# Fitting a nanobody to the tail of a DUF493 protein

A leucine ends the chain of our target, a DUF493 domain-containing protein from a Flavobacteriales bacterium. It closes a short, mostly greasy tail, which forms a binding site together with the neighboring helices and strands.

Target sequence: MDKYKGLKEKLSKQEFPCKYMFKFIITQAKLVELNPYFKDAQIKTKPSSKGTYISFTAVVIAVSADEIIERYKSLSHIEGLISL

The binder is a nanobody of 122 residues, with three binding loops (CDR1, CDR2 and CDR3) on a supporting framework.

Starting nanobody: QVQLQESGGGLVQAGGSLRLSCAAAGRTSIFSAMGWFRQAPGKEREFVGTMSLSLGITYYADSVKGRFIISRDNAKNTVYLQMNSLKPEDTAVYYCAAYPLPPPTLDIEVYWGQGTQVTVSS

The two are predicted to dock like this:
Amino acid sequence: MDKYKGLKEKLSKQEFPCKYMFKFIITQAKLVELNPYFKDAQIKTKPSSKGTYISFTAVVIAVSADEIIERYKSLSHIEGLISL
Amino acid sequence: QVQLQESGGGLVQAGGSLRLSCAAAGRTSIFSAMGWFRQAPGKEREFVGTMSLSLGITYYADSVKGRFIISRDNAKNTVYLQMNSLKPEDTAVYYCAAYPLPPPTLDIEVYWGQGTQVTVSS
């Protein structure tokens, strides 16, 4: 039932601190909800040619697996977020 | 070339359940996420939920949280949408979507299935 079990297992083998890349697809209208969660990150965005979607990439220096997992959990209220 | 085929739609009474399947064929190894959208007559296509194929992380629309569950099989070429506690408002054509990891120089490309009708009677 823990939807983060797979990620937790992968991260249990990772040495910290490390660079971690979050990749999402989201609409332009929802980008404002996403940005505050990544103010500590190197952010790149690329809109689709039609402007409907944004490819959002954020690279952080993560100090623990829990930090990464909590970041994903904190985003669960953003409708239309697609995690790559 | 990629093909997505939805199945499992139908007519169900309010409060009932349905399980939709989306089978992916072709070069499916390029997908990093799969998900579900729906479109009711006269309305815009609406996000339902997604699953990261590499991470297993899921996100849902508020209107379906706690009622709909996305899962996949071990073969990683089929995703499911378990729809519980169905309401008349869930009536729509449900589309499977798949997302390759976009290279930096290319546009975002979303692959869509043909859709499967779900009708929830009161």

All structures and binding effects here are computed, not measured. Numbering runs sequentially along each chain, without an antibody scheme. Each mutant is built from and compared with the best design so far, called the parent.

## 1. Position 100 in CDR3

Swapping proline 100 to serine is likely a large setback. The proline has no steady contact with the target, and the mutant cannot be placed reliably, so contacts do not explain the drop. Proline restricts the backbone and may help shape the loop in this parent.

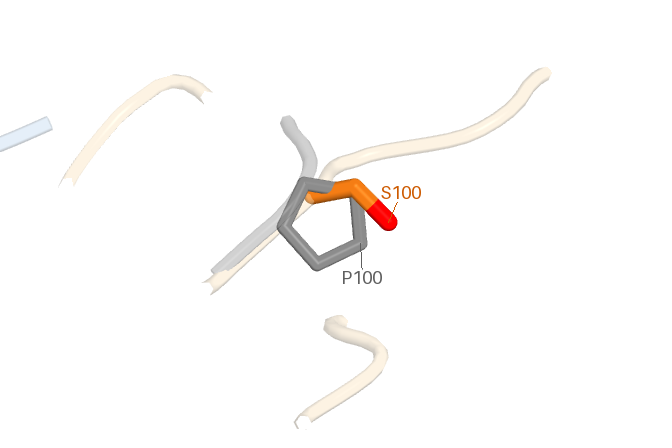
Proline 100 to serine overlaid on the parent's pose, with the old side chain gray, the new one orange and no target residue (blue in other close-ups) near enough to draw. Each close-up shows one of several predicted models, with close polar atoms joined by dashes; the description keeps to bonds found in a majority of the models.

## 2. Position 106 in CDR3

If we change leucine 106 to aspartate, the binder is predicted to bind far worse. The parent's Leu106 makes a backbone hydrogen bond to target Lys46, while the mutant has no trustworthy pose. Aspartate could make the same bond, so its charge or backbone preferences may be unsettling the loop.

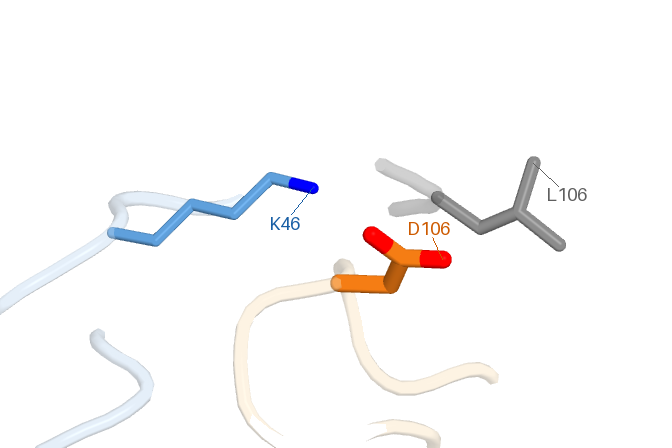
Leucine 106 to aspartate overlaid on the parent's pose, beside target Lys46.

## 3. Positions 57 and 58 in CDR2

Isoleucine 57 to alanine with threonine 58 to isoleucine: a probable impairment, and a large one. In the parent, Ile57 rests against target Tyr4 and Tyr72, and Thr58 makes a backbone hydrogen bond to target Lys3. The mutant's placement is uncertain. Alanine may be too small to cover the two rings, but either swap could be responsible.

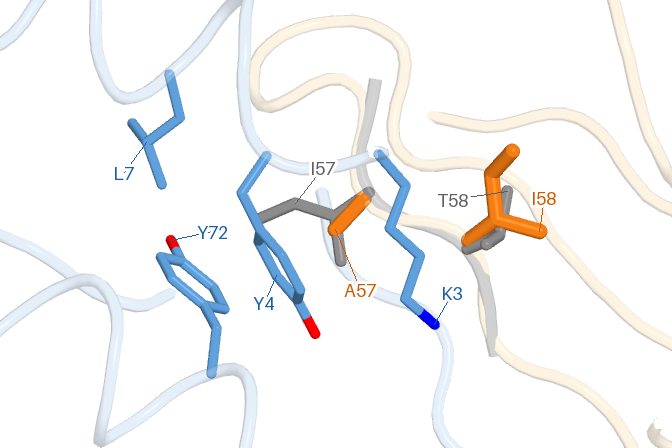
Isoleucine 57 to alanine and threonine 58 to isoleucine overlaid on the parent's pose, with target Lys3, Tyr4, Leu7 and Tyr72.

## 4. Positions 101 and 103 in CDR3

This mutant carries leucine 101 to lysine and proline 103 to lysine, and is predicted to fall far short of the parent. Leu101 lies against target Lys23 and Leu84, while Pro103 grazes target Lys46. No convincing pose emerges after the swaps. Adding positive charges near target lysines could hurt, as could losing the leucine's packing or the proline's stiffness.

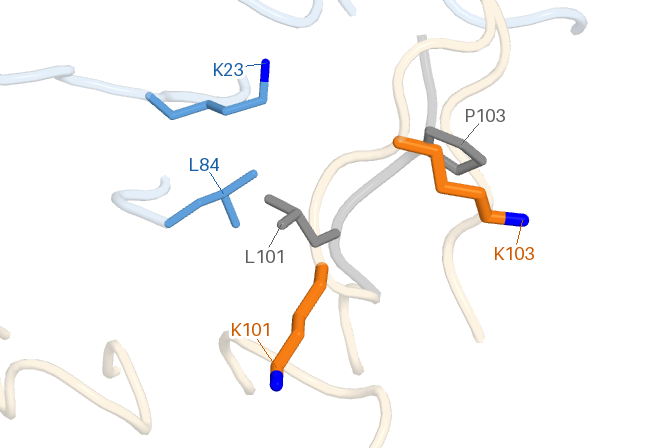
Leucine 101 to lysine and proline 103 to lysine, with target Lys23 and Leu84.

## 5. Position 99 in CDR3

Tyrosine 99 to phenylalanine is expected to strengthen the complex. Both rings sit against target Ile25 and Ile82, and dropping the hydroxyl plausibly suits these nonpolar neighbors. Binder Ile108 also reaches target Ile25, while binder Asp107 loses touch with target Ser48. This mutant becomes the parent.

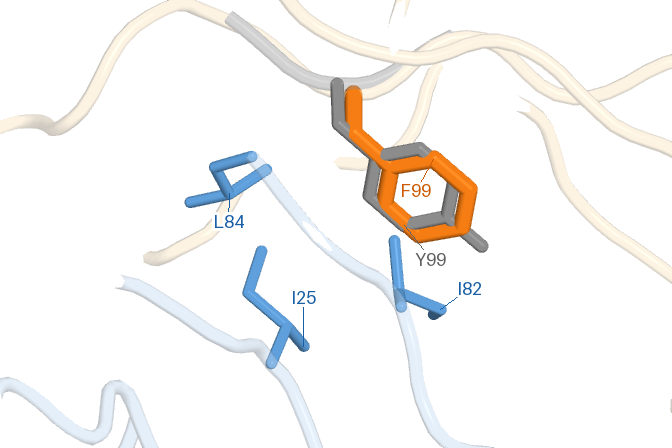
Tyrosine 99 to phenylalanine, with target Ile25, Ile82 and Leu84.

## 6. Positions 52 and 54 in CDR2

The mutant with serine 52 to asparagine and serine 54 to alanine is weighed against the parent, and its predicted binding is far better. Ser52 simply touches target Ser83. Asn52 keeps that contact and adds hydrogen bonds to Ser83 and the backbone of target Leu84. Ala54 only brushes target Lys10, where serine makes a backbone hydrogen bond, but binder Leu55 now leans on target Leu7 and Lys10.

The amide's grip on the tail is an appealing explanation, though neither swap is tested alone. Both carry forward.

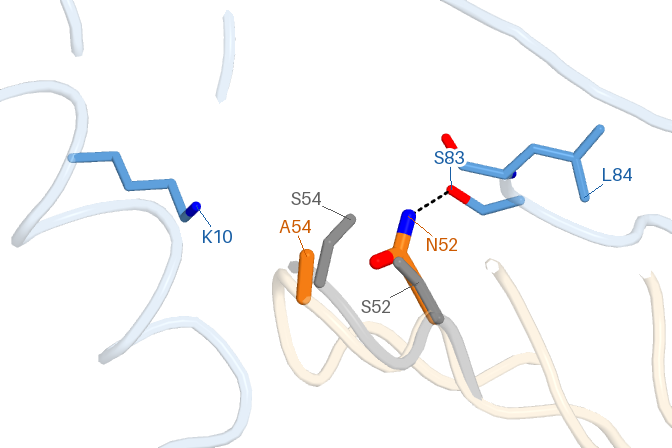
Serine 52 to asparagine and serine 54 to alanine, with target Lys10, Ser83 and Leu84.

## 7. Position 32 in CDR1

Serine 32 to lysine is likely a setback. Both residues touch target Leu84, and no lost contact accounts for the result. A long, charged side chain may be awkward to accommodate beside that leucine.

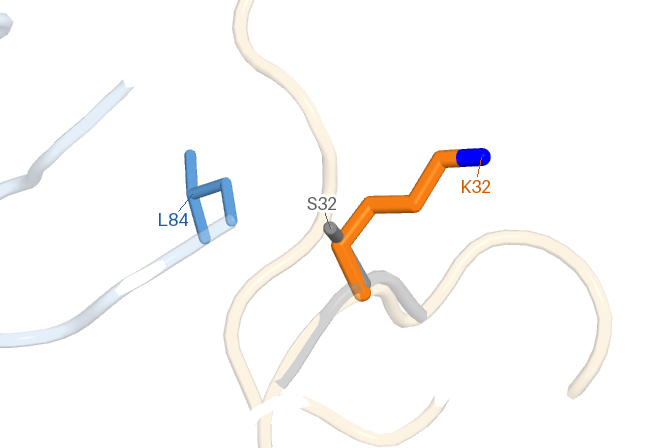
Serine 32 to lysine, with target Leu84.

## 8. Position 52 in CDR2

If we swap asparagine 52 to glutamine, binding is expected to be much worse. Glutamine keeps the hydrogen bond to the backbone of target Leu84 but loses the one to Ser83. Binder Tyr59 also loses its bond to the backbone of target Tyr72. The amide is unchanged, so one extra carbon apparently spoils its placement.

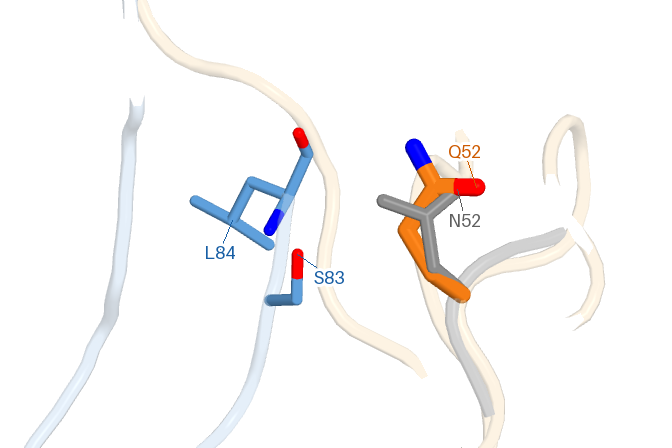
Asparagine 52 to glutamine, with target Ser83 and Leu84.

## 9. Position 58 in CDR2

Threonine 58 to leucine: a probable wash. Threonine hydrogen-bonds to target Lys3, whereas leucine finds no lasting partner. That bond seems to be worth little, perhaps because water can replace it. The parent keeps Thr58.

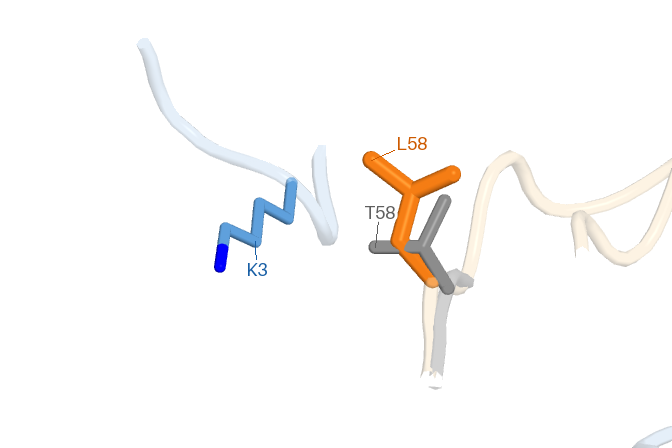
Threonine 58 to leucine, with target Lys3.

## 10. Positions 58 and 106

Here the binder carries threonine 58 to leucine and leucine 106 to alanine, and is predicted to roughly match the parent. Leu58 only skims target Lys3, and Ala106 retains the backbone hydrogen bond to target Lys46. The bulk at 106 looks dispensable, which suggests that mutant 2 suffers more from gaining aspartate than from losing leucine, although the parents differ. Neither swap is kept.

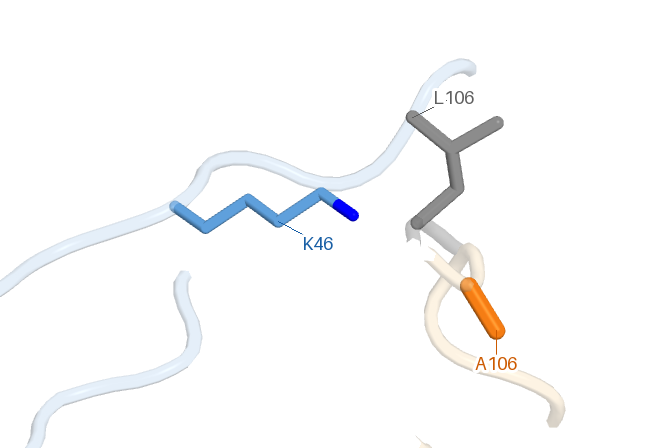
Leucine 106 to alanine, with target Lys46.

## 11. Position 100 in CDR3

On the current parent, proline 100 to serine is expected to strengthen the complex. Proline just grazes target Leu84 and serine has no steady contact, so the effect looks indirect. Binder Asn52, Phe99 and Leu101 gain packing against target Leu84, Tyr53 and Ser55, respectively. Meanwhile, Leu101 leaves target Lys23, and binder Leu106 loses its bond to target Lys46.

The same swap fares very badly in mutant 1. Perhaps a more flexible loop pays off only once the intervening swaps anchor the binder. Ser100 joins the parent.

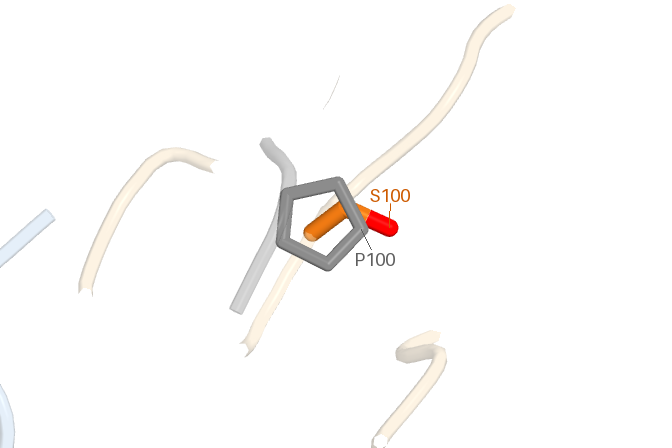
Proline 100 to serine, with no target residue near enough to draw.

## 12. Position 59 in CDR2

Set against the parent, the tyrosine 59 to glycine mutant has worse computed binding. Tyrosine nestles among target Leu75, Ser76, Leu81 and Ser83, and hydrogen-bonds to the backbone of target Tyr72. Glycine keeps none of this. Binder Asn52, Asp62 and Lys65 also lose hydrogen bonds, suggesting that the ring steadies its surroundings.

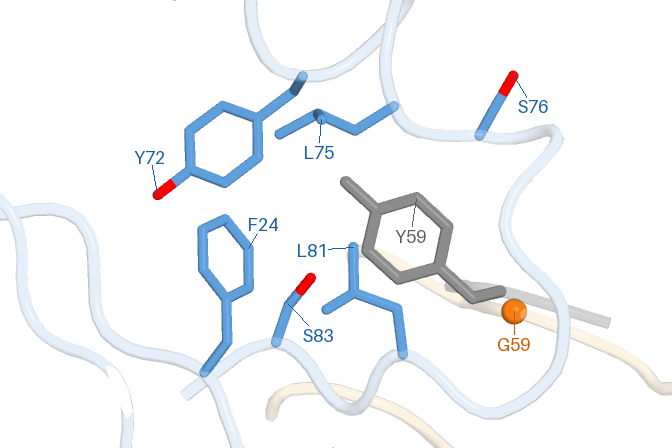
Tyrosine 59 to glycine, with target Phe24, Tyr72, Leu75, Ser76, Leu81 and Ser83.

## 13. Position 32 in CDR1

Serine 32 to alanine is likely a wash. Alanine touches target Leu84 just as serine does. Given the lysine result, staying small and uncharged seems to matter more than having a hydroxyl. Ser32 stays.

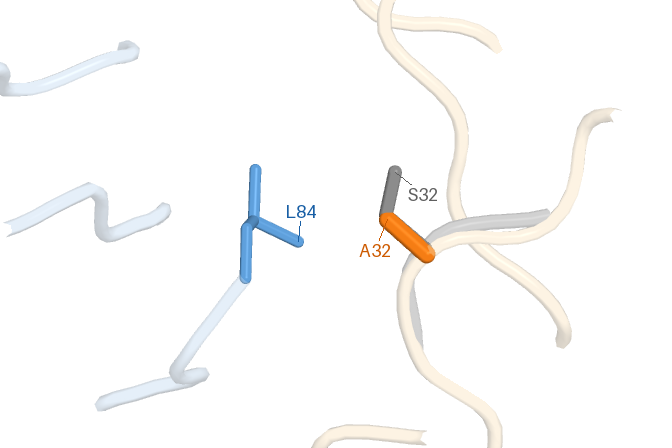
Serine 32 to alanine, with target Leu84.

## 14. Position 50 in CDR2

If we change threonine 50 to asparagine, the binder is predicted to bind worse. Both residues lie against target Ile82, so the contacts alone give no reason. Threonine's methyl group may suit that greasy side chain better than a polar amide does.

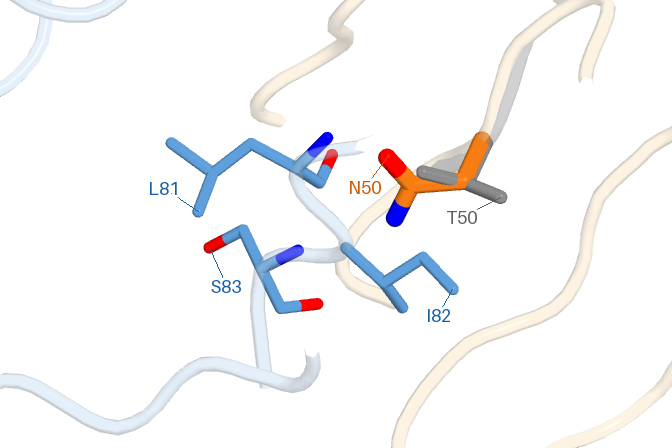
Threonine 50 to asparagine, with target Leu81, Ile82 and Ser83.

## 15. Positions 50 and 108

Threonine 50 to aspartate with isoleucine 108 to leucine: a probable severe impairment. Asp50 gains a hydrogen bond to the backbone of target Ser83 but puts a charge against Ile82. Leu108 still meets target Ile25, Ser48 and Tyr53, yet misses Ile54 and Ser55, which isoleucine reaches. Binder Phe99 also loses target Ile25 and Tyr53. Both the new charge and the altered branching may contribute.

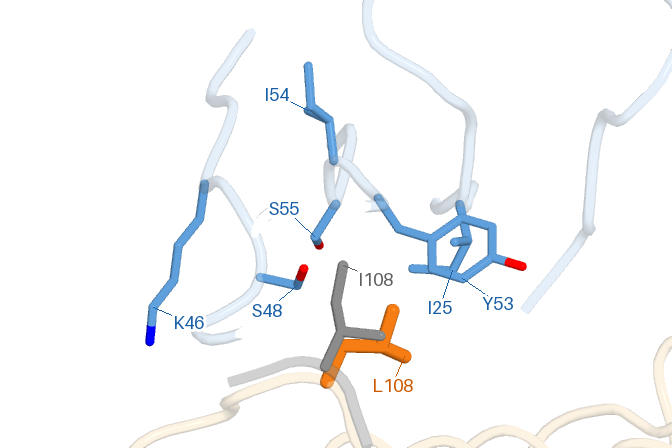
Isoleucine 108 to leucine, with target Ile25, Lys46, Ser48, Tyr53, Ile54 and Ser55.

## 16. Positions 50 and 110

This mutant carries threonine 50 to aspartate and valine 110 to isoleucine, and is predicted to underperform the parent. Asp50 again touches target Ile82 and bonds to the Ser83 backbone. Ile110 keeps valine's contact with target Tyr53, but binder Phe99 loses its own. Aspartate is the shared suspect, though never tested alone, and the steeper drop in mutant 15 hints at an added cost from Leu108.

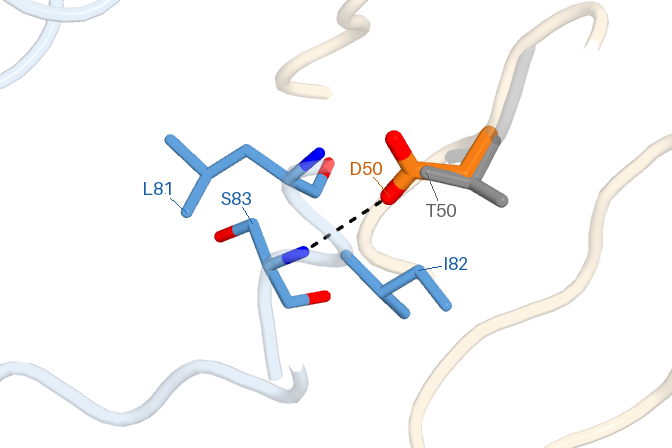
Threonine 50 to aspartate, with target Leu81, Ile82 and Ser83.

## 17. Position 59 in CDR2

Tyrosine 59 to lysine is expected to weaken the complex greatly. Lysine still touches target Ser76 and Leu81 and bonds to the Leu75 backbone, but gives up the Tyr72 bond and the packing against Leu75 and Ser83. A new salt bridge from binder Asp107 to target Lys46 does not compensate. Lysine fares even worse than glycine, possibly because burying a charge among leucines costs more than leaving a gap.

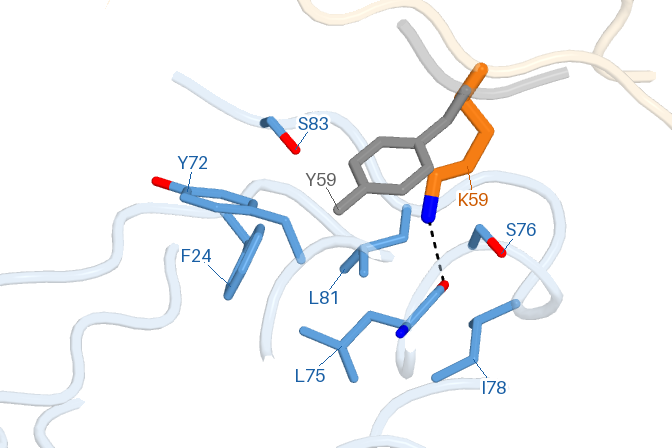
Tyrosine 59 to lysine, with target Phe24, Tyr72, Leu75, Ser76, Ile78, Leu81 and Ser83.

## What this target wants

The best design is mutant 11, which combines serine 52 to asparagine, serine 54 to alanine, tyrosine 99 to phenylalanine and proline 100 to serine. It is predicted to bind far better than the start, with a confidently modelled interface.

Final nanobody: QVQLQESGGGLVQAGGSLRLSCAAAGRTSIFSAMGWFRQAPGKEREFVGTMNLALGITYYADSVKGRFIISRDNAKNTVYLQMNSLKPEDTAVYYCAAFSLPPPTLDIEVYWGQGTQVTVSS

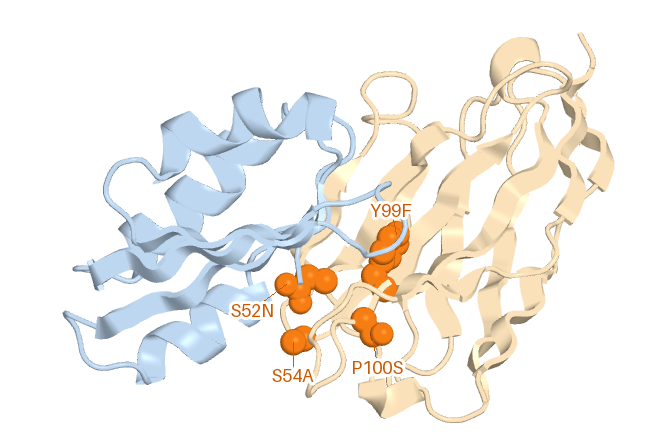
The final complex, with the target pale blue, the binder pale orange and the side chains that differ from the start as orange spheres.

The predictions favor a binder that surrounds the target's tail with nonpolar surface and well-placed hydrogen bonds. In CDR2, that means threonine at 50 against target Ile82, tyrosine at 59 beside target Leu75 and Leu81, and asparagine at 52 (tested alongside alanine at 54) bonding to target Ser83 and Leu84.

In CDR3, they favor phenylalanine at 99 against target Ile25 and Ile82 and, on the weaker evidence of paired swaps, keeping Leu101 and Ile108, as well as Ile57 in CDR2. Serine at 100 helps only in the later parent, so a rejected swap can deserve another try. There is some freedom elsewhere: binder position 58 tolerates leucine, and 32 and 106 tolerate alanine.

The predictions disfavor a longer amide at 52, a more polar residue at 50 and removal of the ring at 59. Every mutant that adds a charge loses ground, even when an aspartate is placed near a target lysine.